Substitutions in a nanobody modelled against an EthD domain-containing protein

The nanobody covers a mostly helical surface of an EthD domain-containing protein from Alphaproteobacteria, together with a loop near the target's N-terminus. All structures and outcomes here are computed, not measured in a laboratory. Numbering is sequential along each chain and follows no antibody scheme.

Target: MIKVISMLKRRADITHQHFSDYWYNIHAPLGNRIAPADALSARYVQNHALTMKGGGEAPYDAVAELYFEDMAAMKRWTDWYHSEAGKPLRDDELNFMDVSQRVIVVTDERVMRDNLTERLAALKGASK

Starting nanobody: EVQLVESGGGLVQAGGSLRLSCVASGIISDKNAMAWYRQPPGNERDWVATIYRETSLYADSVKGRFTVSRDNAKNTLYLQMNSLEPEDTATYYCWDIRKGIWGQGTLVTVSS

Initially, the binder's framework residues Y37 and W47 and its CDR2 lie along the target helix bearing H18, Y22 and I26. CDR3 reaches target loop residues R11, D13 and I14, and a second helical patch around N95. Each variant is built on and compared with the working design, the best so far.

1. Y52K replaces a CDR2 tyrosine that rests on target I26. Under this substitution, predicted binding is better. The lysine keeps the I26 contact and adds a salt bridge to target D92, probably because its long chain can lie against a hydrophobic residue while delivering a charge beyond it. Y52K is carried forward.

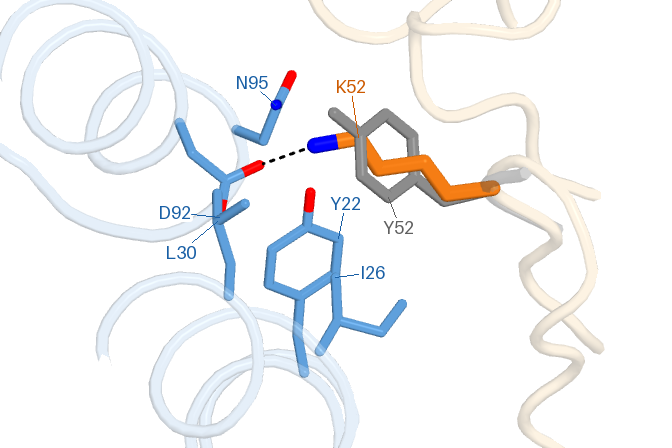
Y52K beside target Y22, I26, L30, D92 and N95, with the old side chain gray, the new one orange and target residues blue. In every panel, a dashed line is a polar contact in that particular model; the text goes by what most predictions agree on, which may be fewer bonds.

2. L57V shortens a CDR2 leucine lying against target D21, Y22, N25 and I26. In this variant, the predicted hold on the target is essentially unchanged. Valine loses Y22 but keeps the rest, while binder A33 gains contact with target N95, so the changes may offset each other. The working design stays.

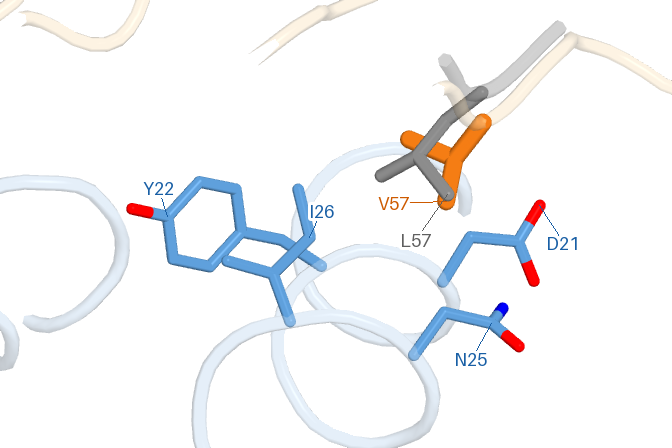
L57V with target D21, Y22, N25 and I26.

3. S56T alters a CDR2 serine with no lasting target contact. With S56T, the binder is predicted to grip about the same. Threonine also stays clear of the target, which likely explains the indifference, and is not adopted.

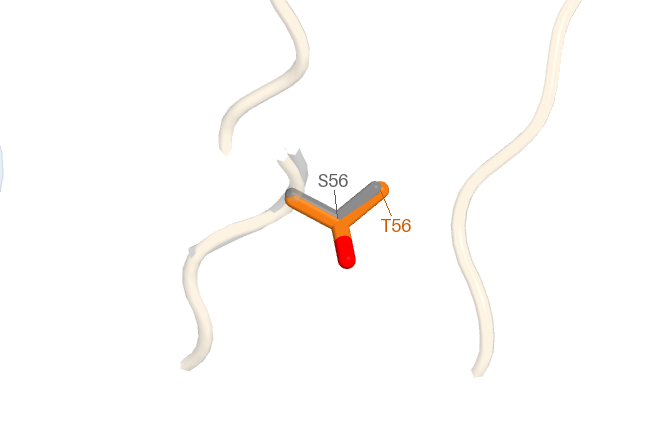
S56T, with no target residue near enough to draw.

4. N32D, T55M and L57V are combined. N32 in CDR1 has no persistent contact, T55 in CDR2 meets target I26, and L57 covers target D21, Y22, N25 and I26. Under these substitutions, predicted binding is better. D32 grazes target N95, M55 keeps I26, and V57 again gives up Y22. Binder A33 now touches and forms a backbone hydrogen bond with target N95, and binder K52 settles against target D92. Closer seating may explain the gain, but no single substitution can be credited. All three are carried forward.

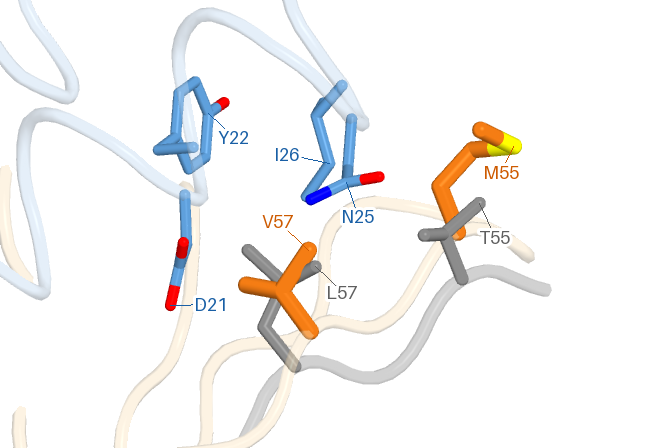
L57V and T55M with target D21, Y22, N25 and I26.

5. K31S, D32N and K52N are made together. K31 in CDR1 pairs with target D91, sits near the similarly charged K87 and hydrogen-bonds to N95 through backbone. Binder D32 grazes target N95, and K52 pairs with target D92. In this variant, the predicted hold is much weaker. S31 keeps the backbone bond, N32 still grazes N95, and N52 hydrogen-bonds to target Y22 and D92. Binder E54 gains a salt bridge to target R33, which apparently cannot replace those of the lysines, although the substitutions are not separated. None is kept.

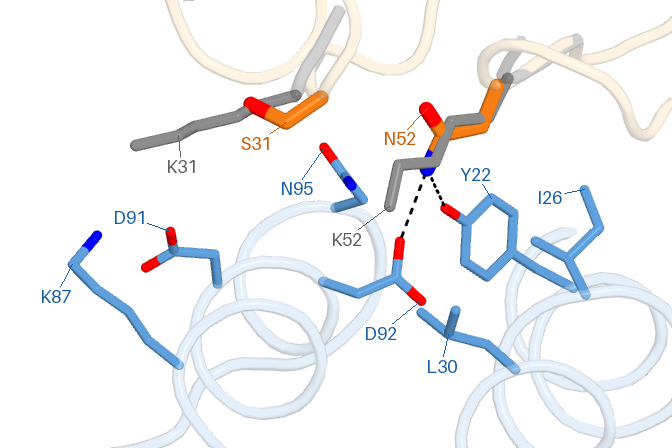
K52N and K31S with target Y22, I26, L30, K87, D91, D92 and N95.

6. K52Y, M55T and V57L restore the starting CDR2, replacing residues that contact target D92, I26 and the D21/N25/I26 patch, respectively. With these reversions, the binder is predicted to grip worse. Y52 and T55 lie on I26 and L57 regains Y22, but the D92 salt bridge disappears, as do binder A33's contacts with target N95. These losses plausibly account for the decline, and D32 alone does not sustain the earlier gains. The reversions are dropped.

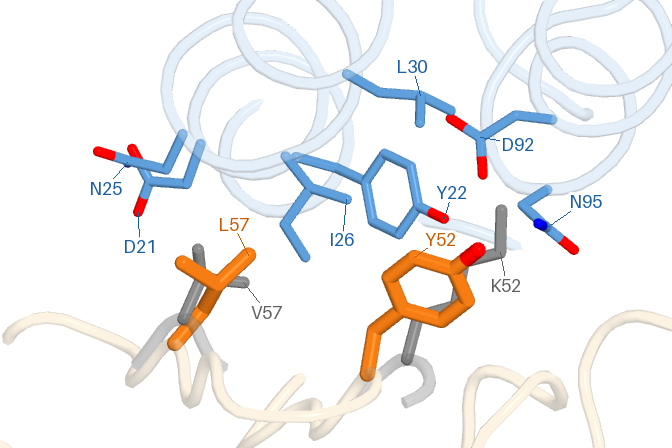
V57L and K52Y with target D21, Y22, N25, I26, L30, D92 and N95.

7. K31T removes the CDR1 lysine that pairs with target D91, approaches K87 and makes a backbone bond to N95. Under K31T, predicted binding is largely unaffected. Threonine only brushes N95. Relief of repulsion from K87 may offset the lost attraction, which suggests that variant 5 suffers mainly from its other substitutions. K31 stays.

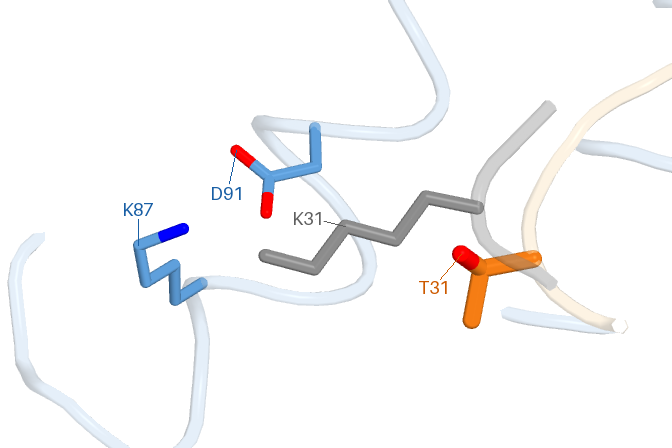
K31T with target K87 and D91.

8. W95E replaces the tryptophan at the base of CDR3, which lies against target D13 and I14. In this variant, the predicted hold is much weaker. No reliable binding arrangement emerges. Glutamate presumably removes a broad nonpolar surface from I14 while bringing negative charge toward D13. W95 stays.

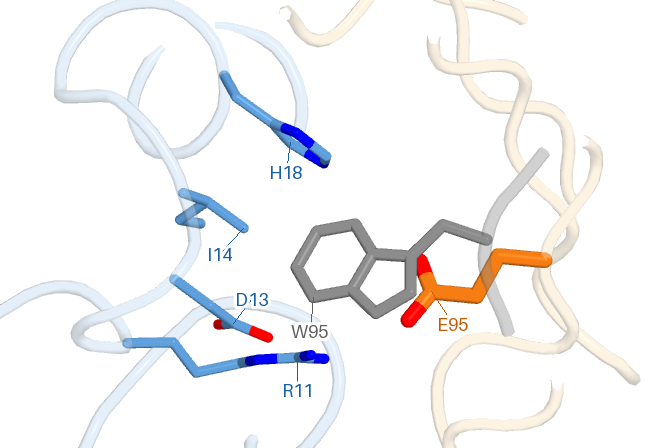
W95E with target R11, D13, I14 and H18.

9. D32N, K52F and V57L alter the binder's light contact with target N95, its salt bridge to D92 and its packing against D21, N25 and I26. With these substitutions, the binder is predicted to grip much worse. Its placement becomes too uncertain to assign contacts. Phenylalanine cannot pair with D92, a plausible cause, but this variant also shares D32N with variant 5. None is kept.

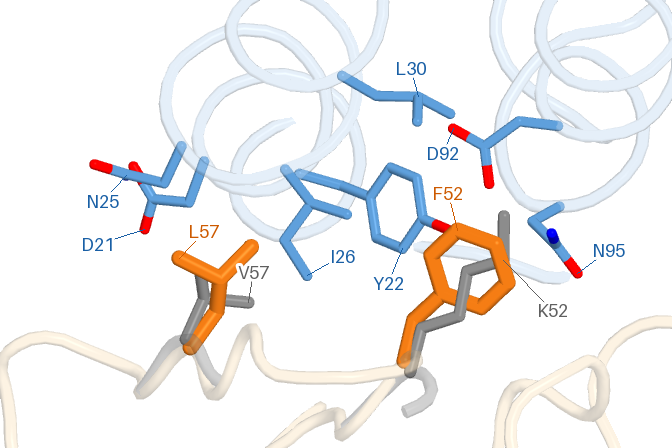
K52F and V57L, overlaid on the earlier design's pose, with target D21, Y22, N25, I26, L30, D92 and N95.

10. A33P changes a CDR1 alanine that touches target Y22 and N95 and bonds to N95 through its backbone. Under A33P, predicted binding is about the same. Proline keeps the packing but, lacking an amide hydrogen, loses the bond. Binder K52, I97 and R98 also lose some packing against target D92, R11 and L94, respectively. The contacts do not explain why this costs so little. A33 stays.

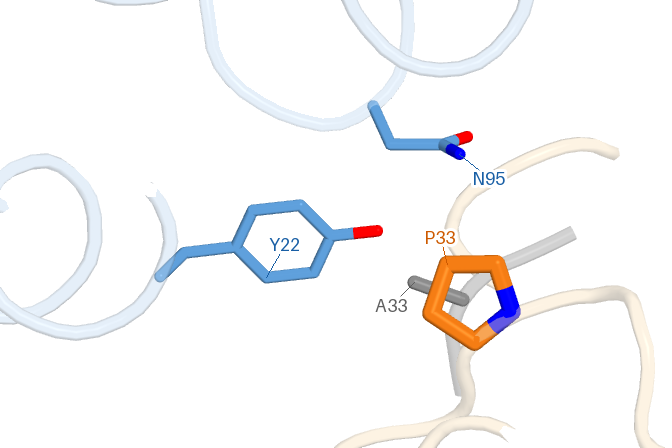
A33P with target Y22 and N95.

11. T50W enlarges a CDR2 threonine that hydrogen-bonds to target H18 and nestles against H18 and Y22. In this variant, the predicted hold is much weaker. The binder finds no dependable position, probably because the indole cannot fit a space suited to threonine or reproduce its hydroxyl bond. T50 stays.

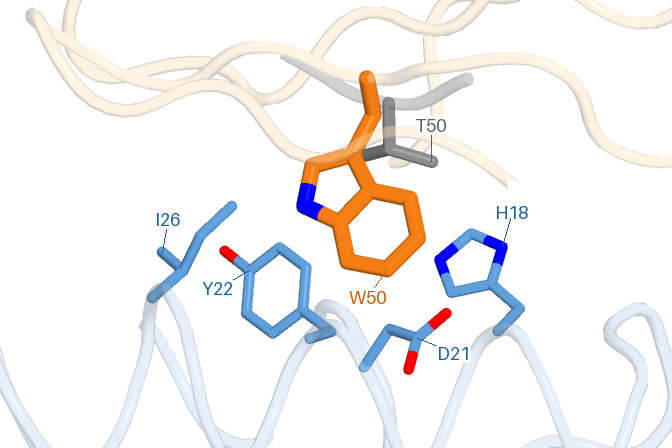
T50W with target H18, D21, Y22 and I26.

12. V57D and Y58W in CDR2 accompany R98F in CDR3. V57 lies on target D21, N25 and I26, Y58 skims D21, and R98 rests against target L94 and N95. With these substitutions, the binder is predicted to grip much worse. The modelled complex is too uncertain to interpret. An aspartate beside target D21 and the loss of arginine near target D91 could both be unfavorable, but neither is isolated. None is kept.

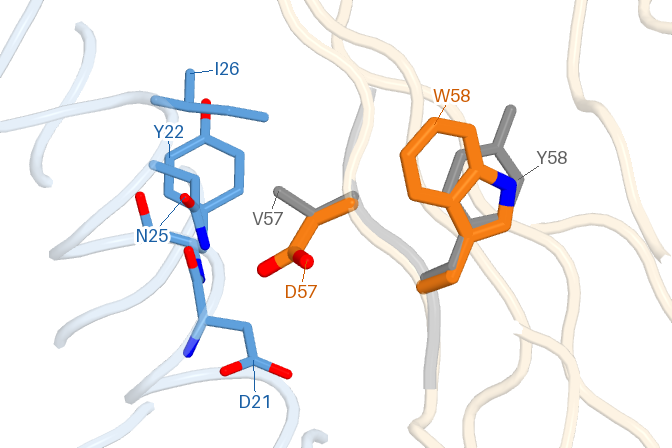
V57D and Y58W, overlaid on the earlier design's pose, with target D21, Y22, N25 and I26.

13. V57P replaces the CDR2 valine against target D21, N25 and I26. Under V57P, predicted binding is much worse. Proline touches the same residues, yet binder A33 loses target N95 and binder T50 loses its packing against target H18. Since leucine and valine are both tolerated, proline's backbone constraint may be disturbing how the binder sits. V57 stays.

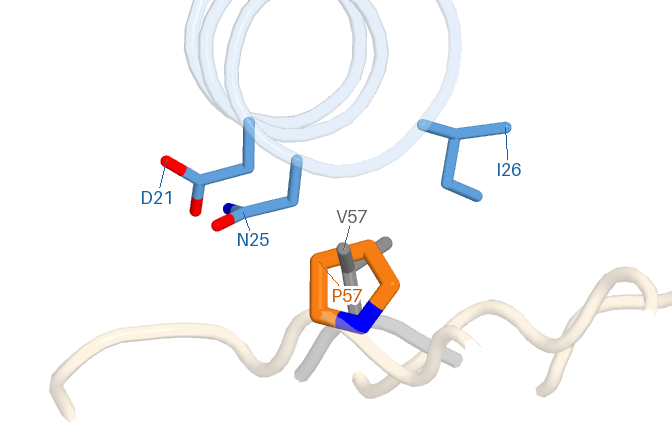
V57P with target D21, N25 and I26.

14. K31A, A33P and T50Y are combined. K31 engages target D91 and N95, A33 meets target Y22 and N95, and T50 sits against target H18 and Y22. In this variant, the predicted hold is much weaker. The binder shifts: A31 loses contact, P33 retains Y22 and N95, and Y50 lies on target D21, Y22 and I26. In the framework, W47 slides from target Q17 and H18 toward N25, and Y37 loses its bond to the target T15 backbone. Bulk at position 50 is the likeliest cause, given variant 11 and the tolerance of A33P and K31T. None is kept.

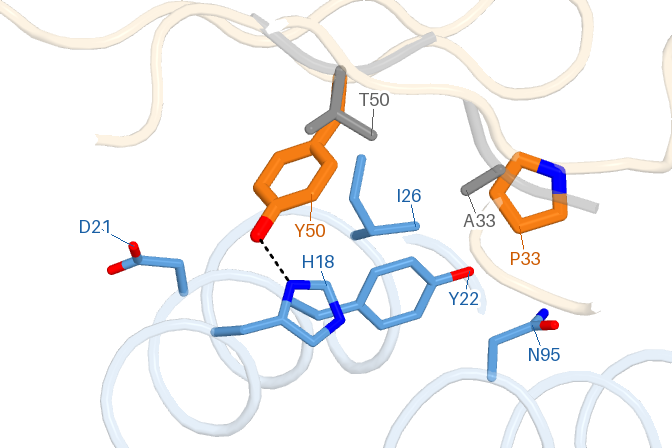
T50Y and A33P, with the old binder overlaid on the new pose, beside target H18, D21, Y22, I26 and N95.

15. Y58F removes the hydroxyl from a CDR2 tyrosine that only skims target D21. With Y58F, the binder is predicted to grip about the same. Phenylalanine makes equally slight contact, suggesting that the hydroxyl contributes little. The working design stays.

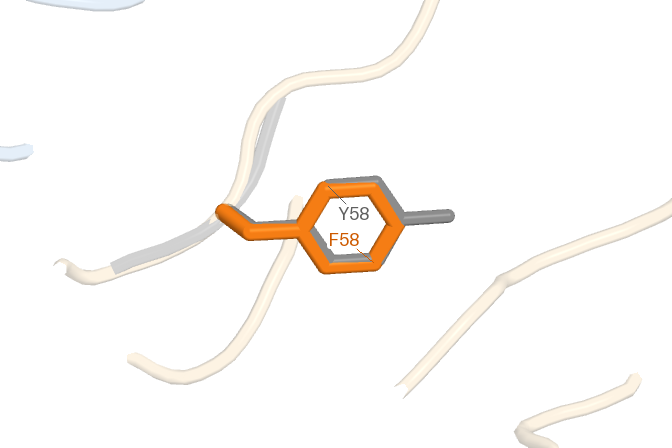
Y58F, with no target residue near enough to draw.

16. Y58A removes the whole ring from the same tyrosine, at the edge of target D21. Under Y58A, predicted binding is better. Alanine still only skims D21, so the contacts do not explain the gain; an indirect effect on CDR2 is possible. Y58A is carried forward.

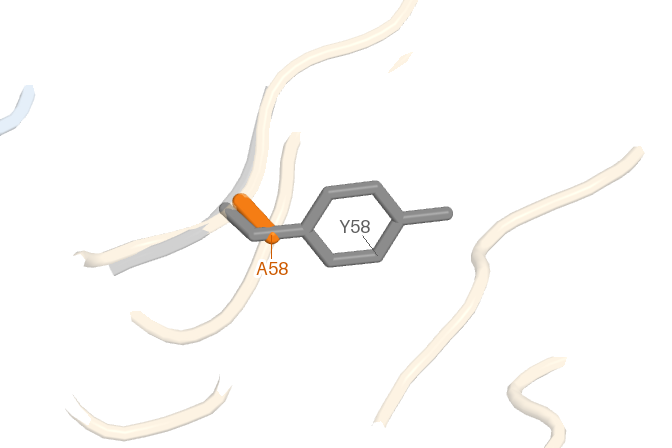
Y58A, with no target residue within drawing range.

17. A58G strips the methyl group from this alanine, which is in marginal contact with target D21. In this variant, the predicted hold is essentially unchanged. Glycine keeps the faint contact, consistent with smallness mattering more here than any particular interaction. A58 stays.

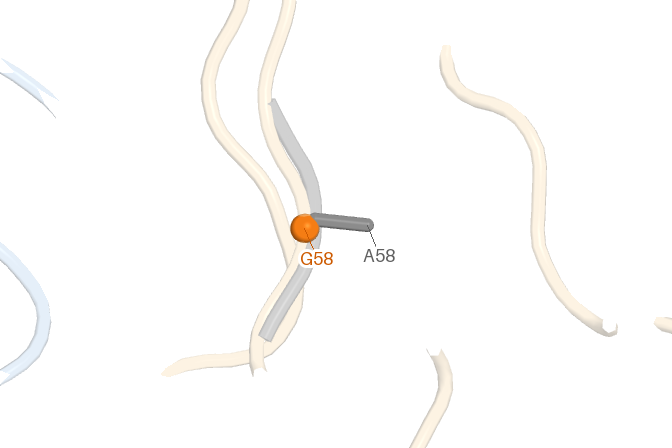
A58G, with no target residue close enough to show.

18. W95Q replaces the CDR3 tryptophan against target D13 and I14. With W95Q, the binder is predicted to grip worse. Glutamine only brushes target D13, I14 and H18. Binder I97 gains H18, but binder K31 and A33 lose their backbone bonds to target N95. The ring's bulk therefore seems to matter, and glutamate's charge probably adds a further penalty in variant 8. W95 stays.

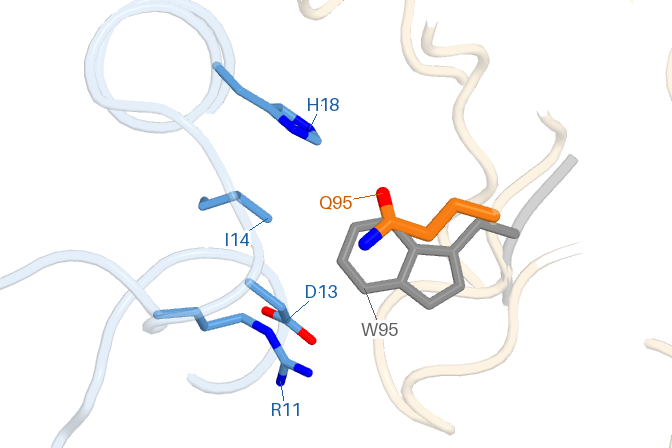
W95Q with target R11, D13, I14 and H18.

19. D32G removes a CDR1 side chain from a position that grazes target N95. Under D32G, predicted binding is about the same. Glycine still grazes N95, binder K31 adds packing against target D91, and binder R98 trades its bond to the D91 backbone for a salt bridge. The aspartate appears dispensable in this setting, but the substitution is not adopted.

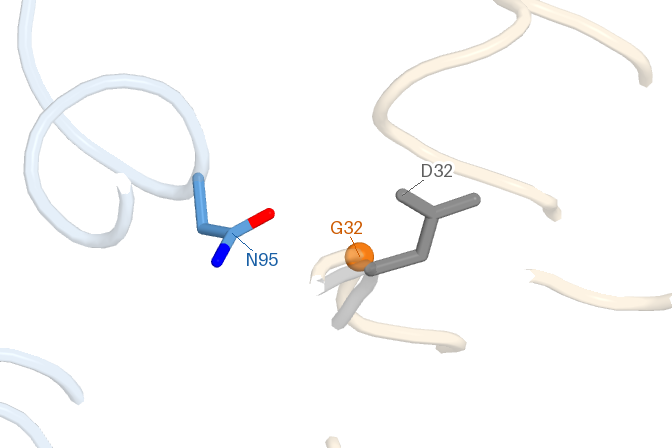
D32G with target N95.

The best design overall is variant 16, which carries N32D, Y52K, T55M, L57V and Y58A. It has a confidently modelled interface and is predicted to bind far better than the starting nanobody.

Final nanobody: EVQLVESGGGLVQAGGSLRLSCVASGIISDKDAMAWYRQPPGNERDWVATIKREMSVAADSVKGRFTVSRDNAKNTLYLQMNSLEPEDTATYYCWDIRKGIWGQGTLVTVSS

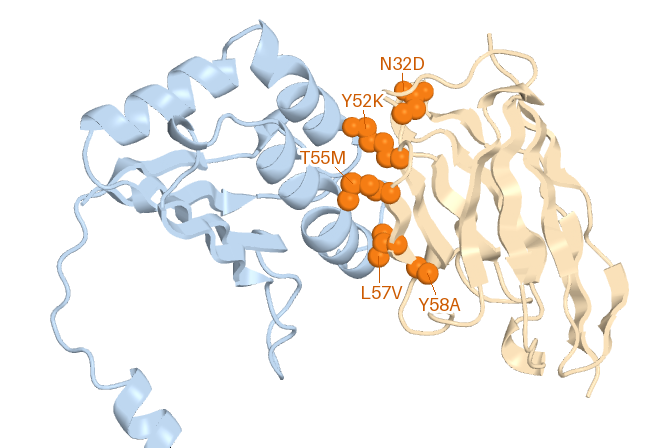
The final complex, with the target pale blue, the binder pale orange and side chains that differ from the start as orange spheres.

The predictions favor a binder that fits closely along the target's H18 helix while reaching both the neighboring loop and the patch around D92 and N95. Target H18 is best met by a small hydrogen-bonding threonine at binder position 50, flanked by framework Y37 and W47. Target D13 and I14 favor a broad tryptophan at binder position 95, and target D92 a lysine at 52. Nonpolar M55 and V57 of the binder cover target I26, while binder A33, I97 and R98 surround target N95. A small residue is favored at binder position 58, and positions 31, 32 and 56 tolerate some change. The predictions argue against aromatic bulk at binder position 50, proline at 57, smaller polar or acidic residues at 95, and combinations that give up the lysine at 52.